Substitutions in a minibinder against a Planctopirus protein

The starting design is a 93-residue minibinder with no reliably predicted position on its target, the gamma-butyrobetaine hydroxylase-like N-terminal domain-containing protein from Planctopirus. Every structure and effect described here is computed from a model of the interface, and none is measured.

The target sequence, which may be one domain of the protein: MPTDAPEIIRAHRETGLFELKWPGESELFVRFFDVRCGCSCAVCVDEFTGELLLDPAKIPAEIAPAGLDLVGQYAIRIRWNDGHNTGLYTWERLQQLAHADR

The starting binder sequence: HRRLLGLPGDIIFYRRPSENVEFEVFIEVRANSEEEAEELFEEYEGVSPEEFAELFEEEGLRVGVEAEYDVYLEVDEDGNPYLVFEARVPRRQ

Co-folded model of the target and the binder:
Amino acid sequence: MPTDAPEIIRAHRETGLFELKWPGESELFVRFFDVRCGCSCAVCVDEFTGELLLDPAKIPAEIAPAGLDLVGQYAIRIRWNDGHNTGLYTWERLQQLAHADR
Amino acid sequence: HRRLLGLPGDIIFYRRPSENVEFEVFIEVRANSEEEAEELFEEYEGVSPEEFAELFEEEGLRVGVEAEYDVYLEVDEDGNPYLVFEARVPRRQ
């Protein structure tokens, strides 16, 4: 199957969870907070060293997506309600975040 | 002027494999009553593709005017009405 995109991406605003479902797999749930902390843009991660520049303690508890942009056929950009809008997430990255244990 | 109900509903995005559709995007908006749901449906059923694209952008979704847009009324398992706004994005080739 030549597709990397999930079948379902759903933002559950009442519970603060993304629901993600890839073909042939069980549904995965991942907190908005965990996806926000997993941003790999140049503001959040040093592009040369890979060091985390983002401070999770500064991410609001009520963090939520304010917008989603489809990027090609391989990613989405999430615009967050804290004003952060440079986060691009490939389907593989989202899957990694959803499978990661705390 | 047109607006979706107060808070945006759940954003549902999924990819359906087909020759002509790359993915579908949904916005579900809960209504407070059957009467409200019908009024909102009538308000939106005649909206042009350009107006739908603007509505989706106001909800944070940039799917473009080439998508096929639709709106329809649904009822959940408990009998509560909600509107579904749908955008089907075509494959480029």

The first round changes Tyr14 to Phe in the binder's first strand, and the modelled interface improves. The binder now takes up a defined position, with Phe14 against target Ile9 and Leu70. A ring without a hydroxyl may suit these nonpolar side chains, although there is no dependable earlier pose for comparison. This design becomes the incumbent, the best so far and the basis for further substitutions.

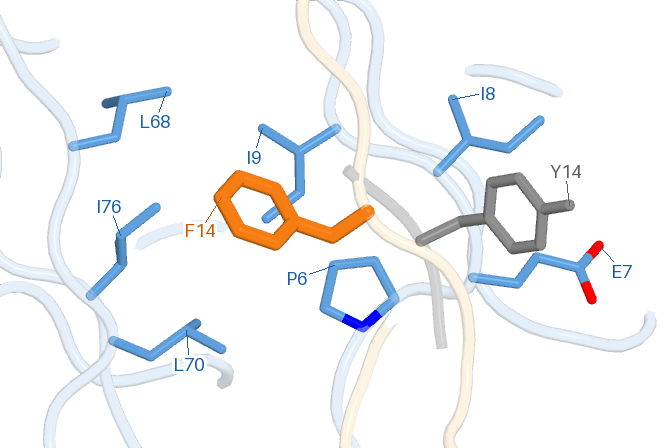
Binder Tyr14 to Phe near target Ile8, Ile9 and Leu70, with the old side chain in gray, the new one in orange and target residues in blue. These views use one predicted model apiece and draw its polar contacts as dashes; only those that persist from model to model count as bonds in the text.

With Asp10 to Glu, in the same strand, the binder is predicted to bind more weakly. Asp10 rests against target Arg13 and forms a salt bridge with it, whereas the variant cannot be placed with confidence. The charge is unchanged, which suggests that side-chain length matters here.

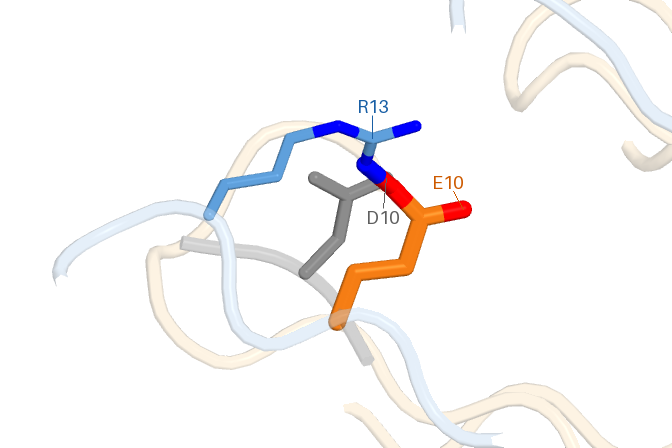
Binder Asp10 to Glu, shown with target Arg13.

Arg15 to Ile in the binder's first strand, together with Arg91 to Ser in a loop, comes out behind in the prediction. Arg15 only grazes target Glu7, as Arg91 does target Gln73, yet the variant has no settled pose. Such light contacts do not explain the loss, and neither substitution can be singled out. Both arginines stay.

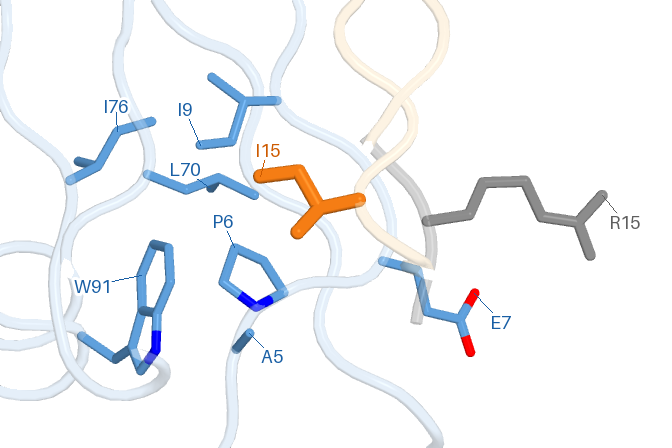
Binder Arg15 to Ile near target Ala5, Glu7 and Ile9.

The next round returns binder Phe14 to Tyr and changes Glu22 to Asp in the second strand, leaving the prediction about level. Tyr14 lies against target Ile8 instead of Ile9 and Leu70, and either acid at position 22 merely brushes target Gln73. Binder Phe13 gains contact with target Leu68, while binder Arg3 is no longer near the like charge of target Arg13. Tyrosine is thus tolerated in this combination, which casts doubt on the hydroxyl as the explanation for the first round. The incumbent keeps Phe14 and Glu22.

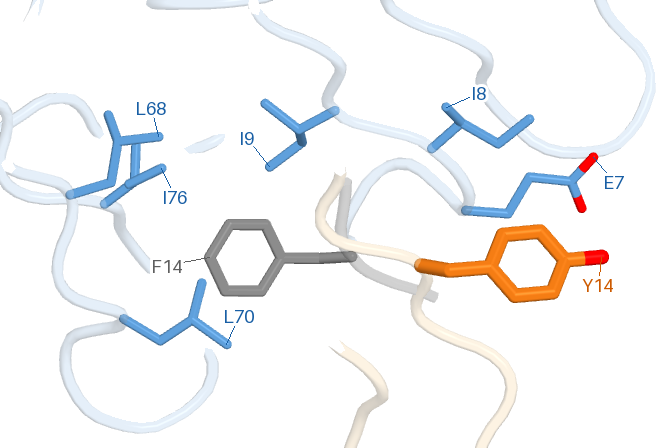
Binder Phe14 to Tyr beside target Ile8, Ile9 and Leu70.

Changing Phe23 to Trp in the second strand gives what is expected to be a much stronger binder. Phe23 contacts target Leu70, while the larger indole also reaches target Ala5, Ile9 and Trp91, probably covering this hydrophobic patch more completely. The binder's first strand gains as well: the Gly9 backbone hydrogen-bonds to target Arg13, Asp10 bonds to that arginine's backbone, and Ile11 meets target Leu68. Trp23 is carried forward.

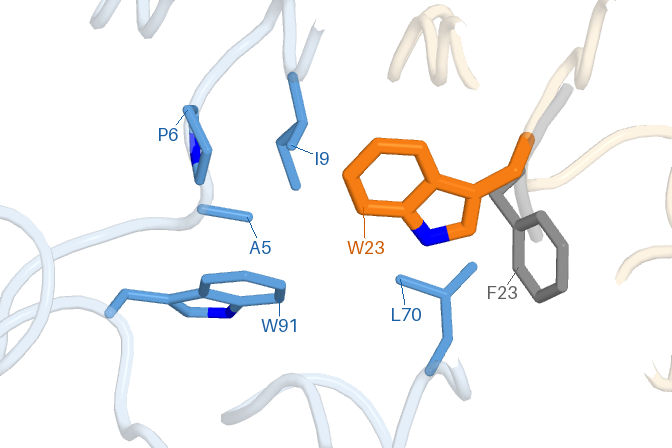
Binder Phe23 to Trp among target Ala5, Ile9, Leu70 and Trp91.

At the same binder position, Trp23 to Met makes the modelled interface deteriorate sharply. The packing against target Ala5, Ile9, Leu70 and Trp91 gives way to an uncertain pose. Methionine is hydrophobic but slender and flexible, so the patch appears to favor a broad, rigid ring. Trp23 is retained.

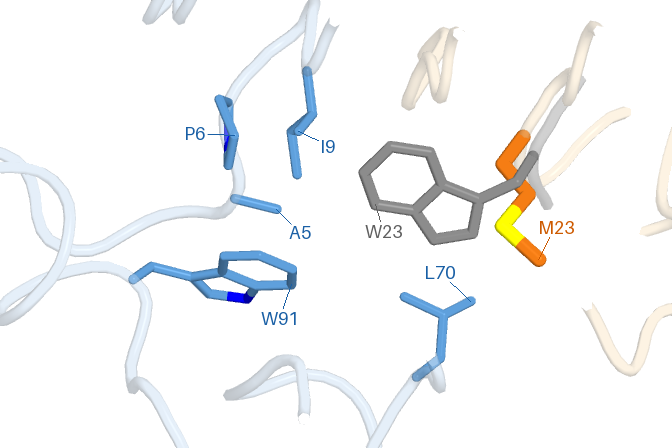
Binder Trp23 to Met, with target Ala5, Ile9, Leu70 and Trp91.

Glu22 to Asp and Glu28 to Arg, both in the binder's second strand, are together predicted to destabilize the complex. Glu28 forms a salt bridge with target Arg10, and Arg28 puts a positive charge beside it instead. Position 22 loses its faint contact with target Gln73. Also gone are binder Asp10's bond to the target Arg13 backbone and binder Ile11's contact with target Leu68. Charge repulsion is a plausible cause, though this round does not isolate it, and neither substitution is kept.

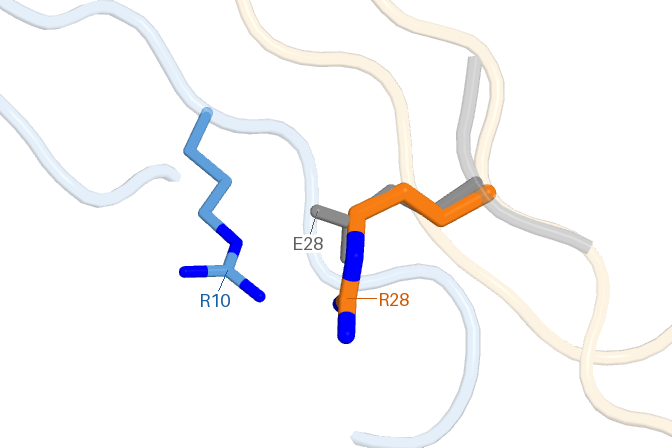
Binder Glu28 to Arg next to target Arg10.

The variant with Phe13 to Asn, in the binder's first strand, comes out far behind in the prediction. Phe13 pairs its backbone with target Ile9 and sets its ring against target Ile9, Leu68 and Leu70; Asn13 only skims target Glu7. Binder Gly9 and Asp10 lose their hydrogen bonds to target Arg13, and binder Ile11 loses its backbone pairing with target Ala11. The ring probably holds the strand in place in a way that a small polar side chain cannot.

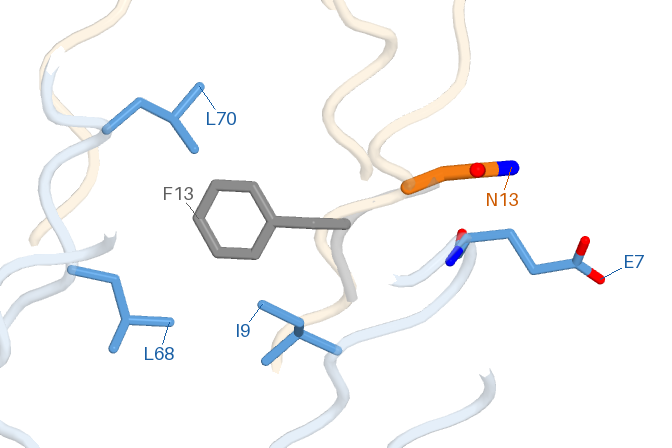
Binder Phe13 to Asn near target Glu7, Ile9, Leu68 and Leu70.

In the binder's second helix, Glu59 to Val is predicted to destabilize the complex greatly. A salt bridge with target Arg13 is exchanged for a marginal contact with target Ala66. Binder Asp10 loses its bond to the target Arg13 backbone, and binder Ile11 no longer lies against target Arg13 or Leu68. The missing charge may contribute, but valine also branches close to the backbone and suits helices poorly, so shape could be responsible. The incumbent is unchanged.

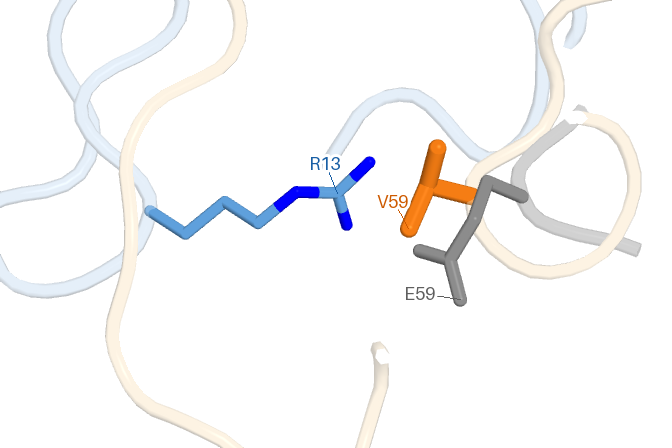
Binder Glu59 to Val, shown with target Arg13.

Ile12 to Val, in the binder's first strand, makes little difference to the modelled interface. Both side chains rest on target Arg10, so the extra carbon of isoleucine seems dispensable. The bond from binder Asp10 to the target Arg13 backbone disappears without evident cost. The incumbent retains Ile12.

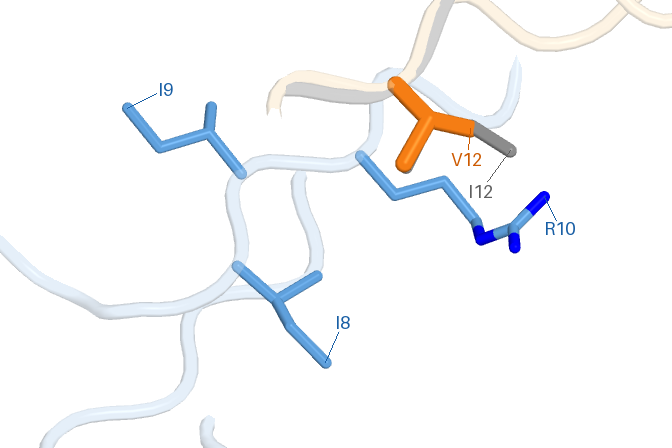
Binder Ile12 to Val alongside target Ile8, Ile9 and Arg10.

With Phe13 to Trp in its first strand, the design is expected to be a weaker binder. Trp13 keeps contact with target Leu70 but gives up the packing against target Ile9 and Leu68, along with the backbone bond to Ile9. The indole may be too bulky to fit while the strands remain paired, and Phe13 stays.

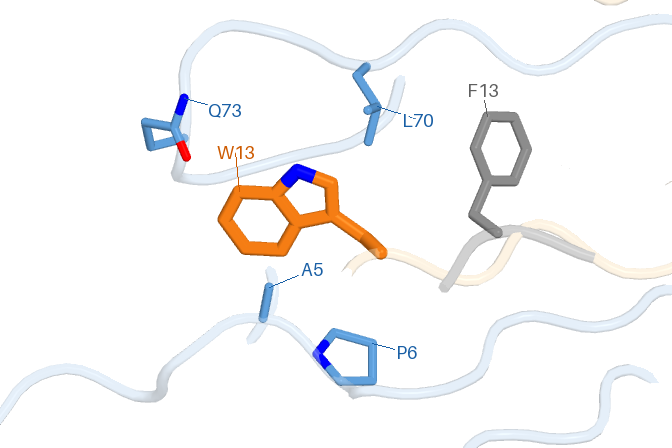
Binder Phe13 to Trp near target Ala5, Pro6, Leu70 and Gln73, with the old binder laid onto the new pose.

The modelled interface deteriorates markedly when binder Asp10 is changed to Phe. In the current incumbent, Asp10 lies against target Arg10, forms a salt bridge with it and hydrogen-bonds to the target Arg13 backbone. Phe10 makes only glancing contact with target Ala11, Arg13 and Glu14. Binder Gly9, Ile11 and Trp23 also lose their respective contacts with target Arg13, Leu68 and Ala5. A bulky ring unable to make the polar interactions apparently unsettles the wider interface.

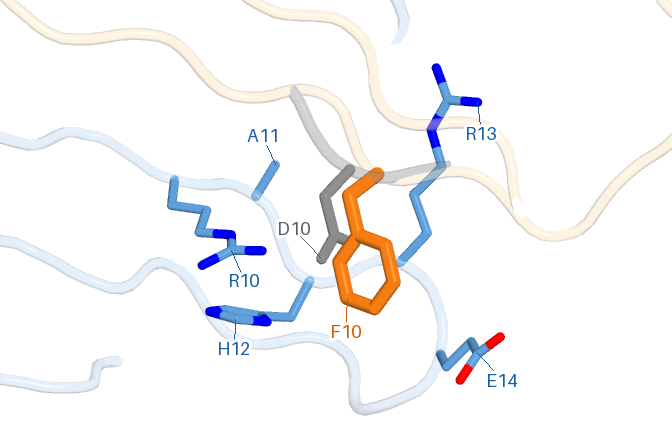
Binder Asp10 to Phe beside target Arg10, Ala11, Arg13 and Glu14.

Glu59 to Leu in the second helix and Leu61 to Val in the adjoining loop give a binder that is predicted to bind more tightly. Leu59 gives up the salt bridge with target Arg13 and just reaches target Ala66. Where Leu61 sits against target Leu68, Val61 only brushes target Leu68, Asp69 and Arg79. Binder Ile11 also loses contact with target Arg13.

The gains lie elsewhere: the backbone of binder Pro8 hydrogen-bonds to target Arg13, and binder Arg62 meets target Asp69 through packing and a backbone hydrogen bond. The pair may let the helix and loop settle differently, with leucine suiting the helix better than valine does, but neither substitution can take the credit alone. The Glu59 salt bridge is evidently dispensable in this combination. Both substitutions enter the incumbent.

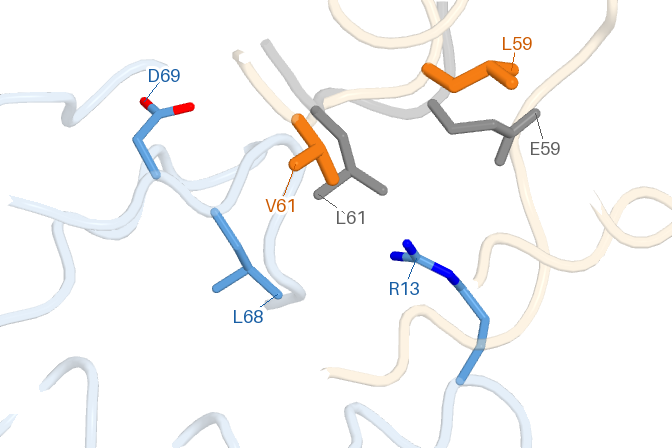
Binder Glu59 to Leu and Leu61 to Val, with target Arg13, Leu68 and Asp69.

Asp10 to Ser, in the first strand, is expected to make a much weaker binder. Asp10 now nestles against target Arg10, Ala11 and His12, keeping its salt bridge to Arg10 and its bond to the Arg13 backbone. Ser10 scarcely reaches target Arg10 and Ala11, and binder Pro8 loses its bond to target Arg13. A small neutral hydroxyl seems to be no replacement for the carboxylate.

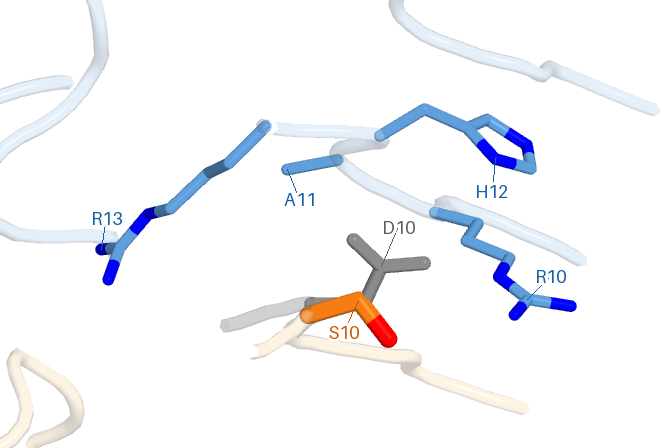
Binder Asp10 to Ser near target Arg10, Ala11, His12 and Arg13.

Changing binder Phe13 to Glu leaves the design far behind in the prediction. Glu13 lies against target Arg10 and forms a salt bridge there, abandoning the backbone pairing with target Ile9 and the packing against target Ile9, Leu68 and Leu70. Binder Asp10 loses its hold on target Arg10 and now bonds to the target Arg13 backbone through its own backbone. Binder Pro8 and Ile11 gain contact with target Arg13 and Arg10, respectively. The new salt bridge appears merely to displace an existing one, at the price of a hydrophobic anchor.

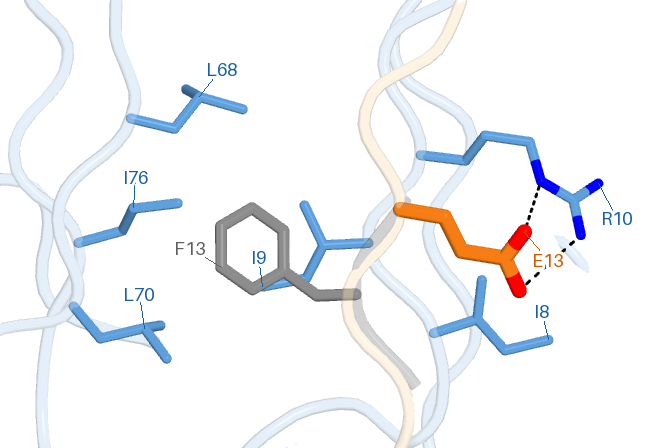
Binder Phe13 to Glu among target Ile9, Arg10, Leu68 and Leu70.

With Ile11 to Leu in its first strand, the binder is predicted to bind more weakly. Both residues pair their backbone with target Ala11 and touch target Leu68, so the contacts do not account for the difference. Isoleucine's greater preference for strands is one possible reason. Ile11 is kept.

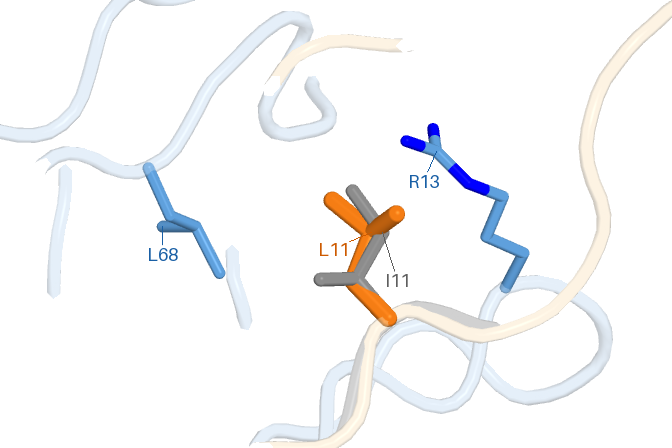
Binder Ile11 to Leu, shown with target Arg13 and Leu68.

The best design overall carries Tyr14 to Phe, Phe23 to Trp, Glu59 to Leu and Leu61 to Val. It comes out far ahead of the starting design in the prediction, and its interface is modelled with confidence.

The final binder sequence: HRRLLGLPGDIIFFRRPSENVEWEVFIEVRANSEEEAEELFEEYEGVSPEEFAELFEELGVRVGVEAEYDVYLEVDEDGNPYLVFEARVPRRQ

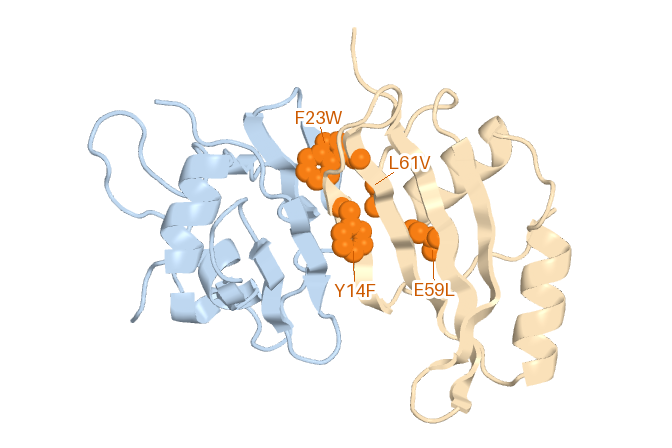
The whole final complex, with the target in pale blue, the binder in pale orange and the side chains that differ from the start as orange spheres.

The predictions favor a binder strand that pairs with a target strand, joining the backbones of binder Ile11, Phe13 and Arg15 to target Ala11, Ile9 and Glu7, respectively. Beside this pairing, they favor hydrophobic side chains of particular sizes: phenylalanine at binder position 13 against target Ile9, Leu68 and Leu70, tryptophan at binder position 23 reaching target Ala5 and Trp91, and isoleucine at binder position 11 against target Leu68. Binder positions 12 and 14, which finally rest on target Arg10 and Ile8, appear more tolerant of conservative changes.

At the positively charged part of the site, the models favor aspartate at binder position 10 and probably an acid at position 28, both paired with target Arg10, while the backbones of binder Pro8 and Gly9 hold target Arg13. Binder Leu59 and Val61 are favored as a pair, in a segment where binder Gly60 hydrogen-bonds to target Leu68 and Arg79 and binder Arg62 forms a salt bridge with target Asp69, despite lying near target Arg77 and Arg79. The predictions argue against a longer or uncharged side chain at binder position 10, leucine at 11, a polar or oversized residue at 13, methionine at 23, valine alone at 59 and, less certainly, a positive charge at 28.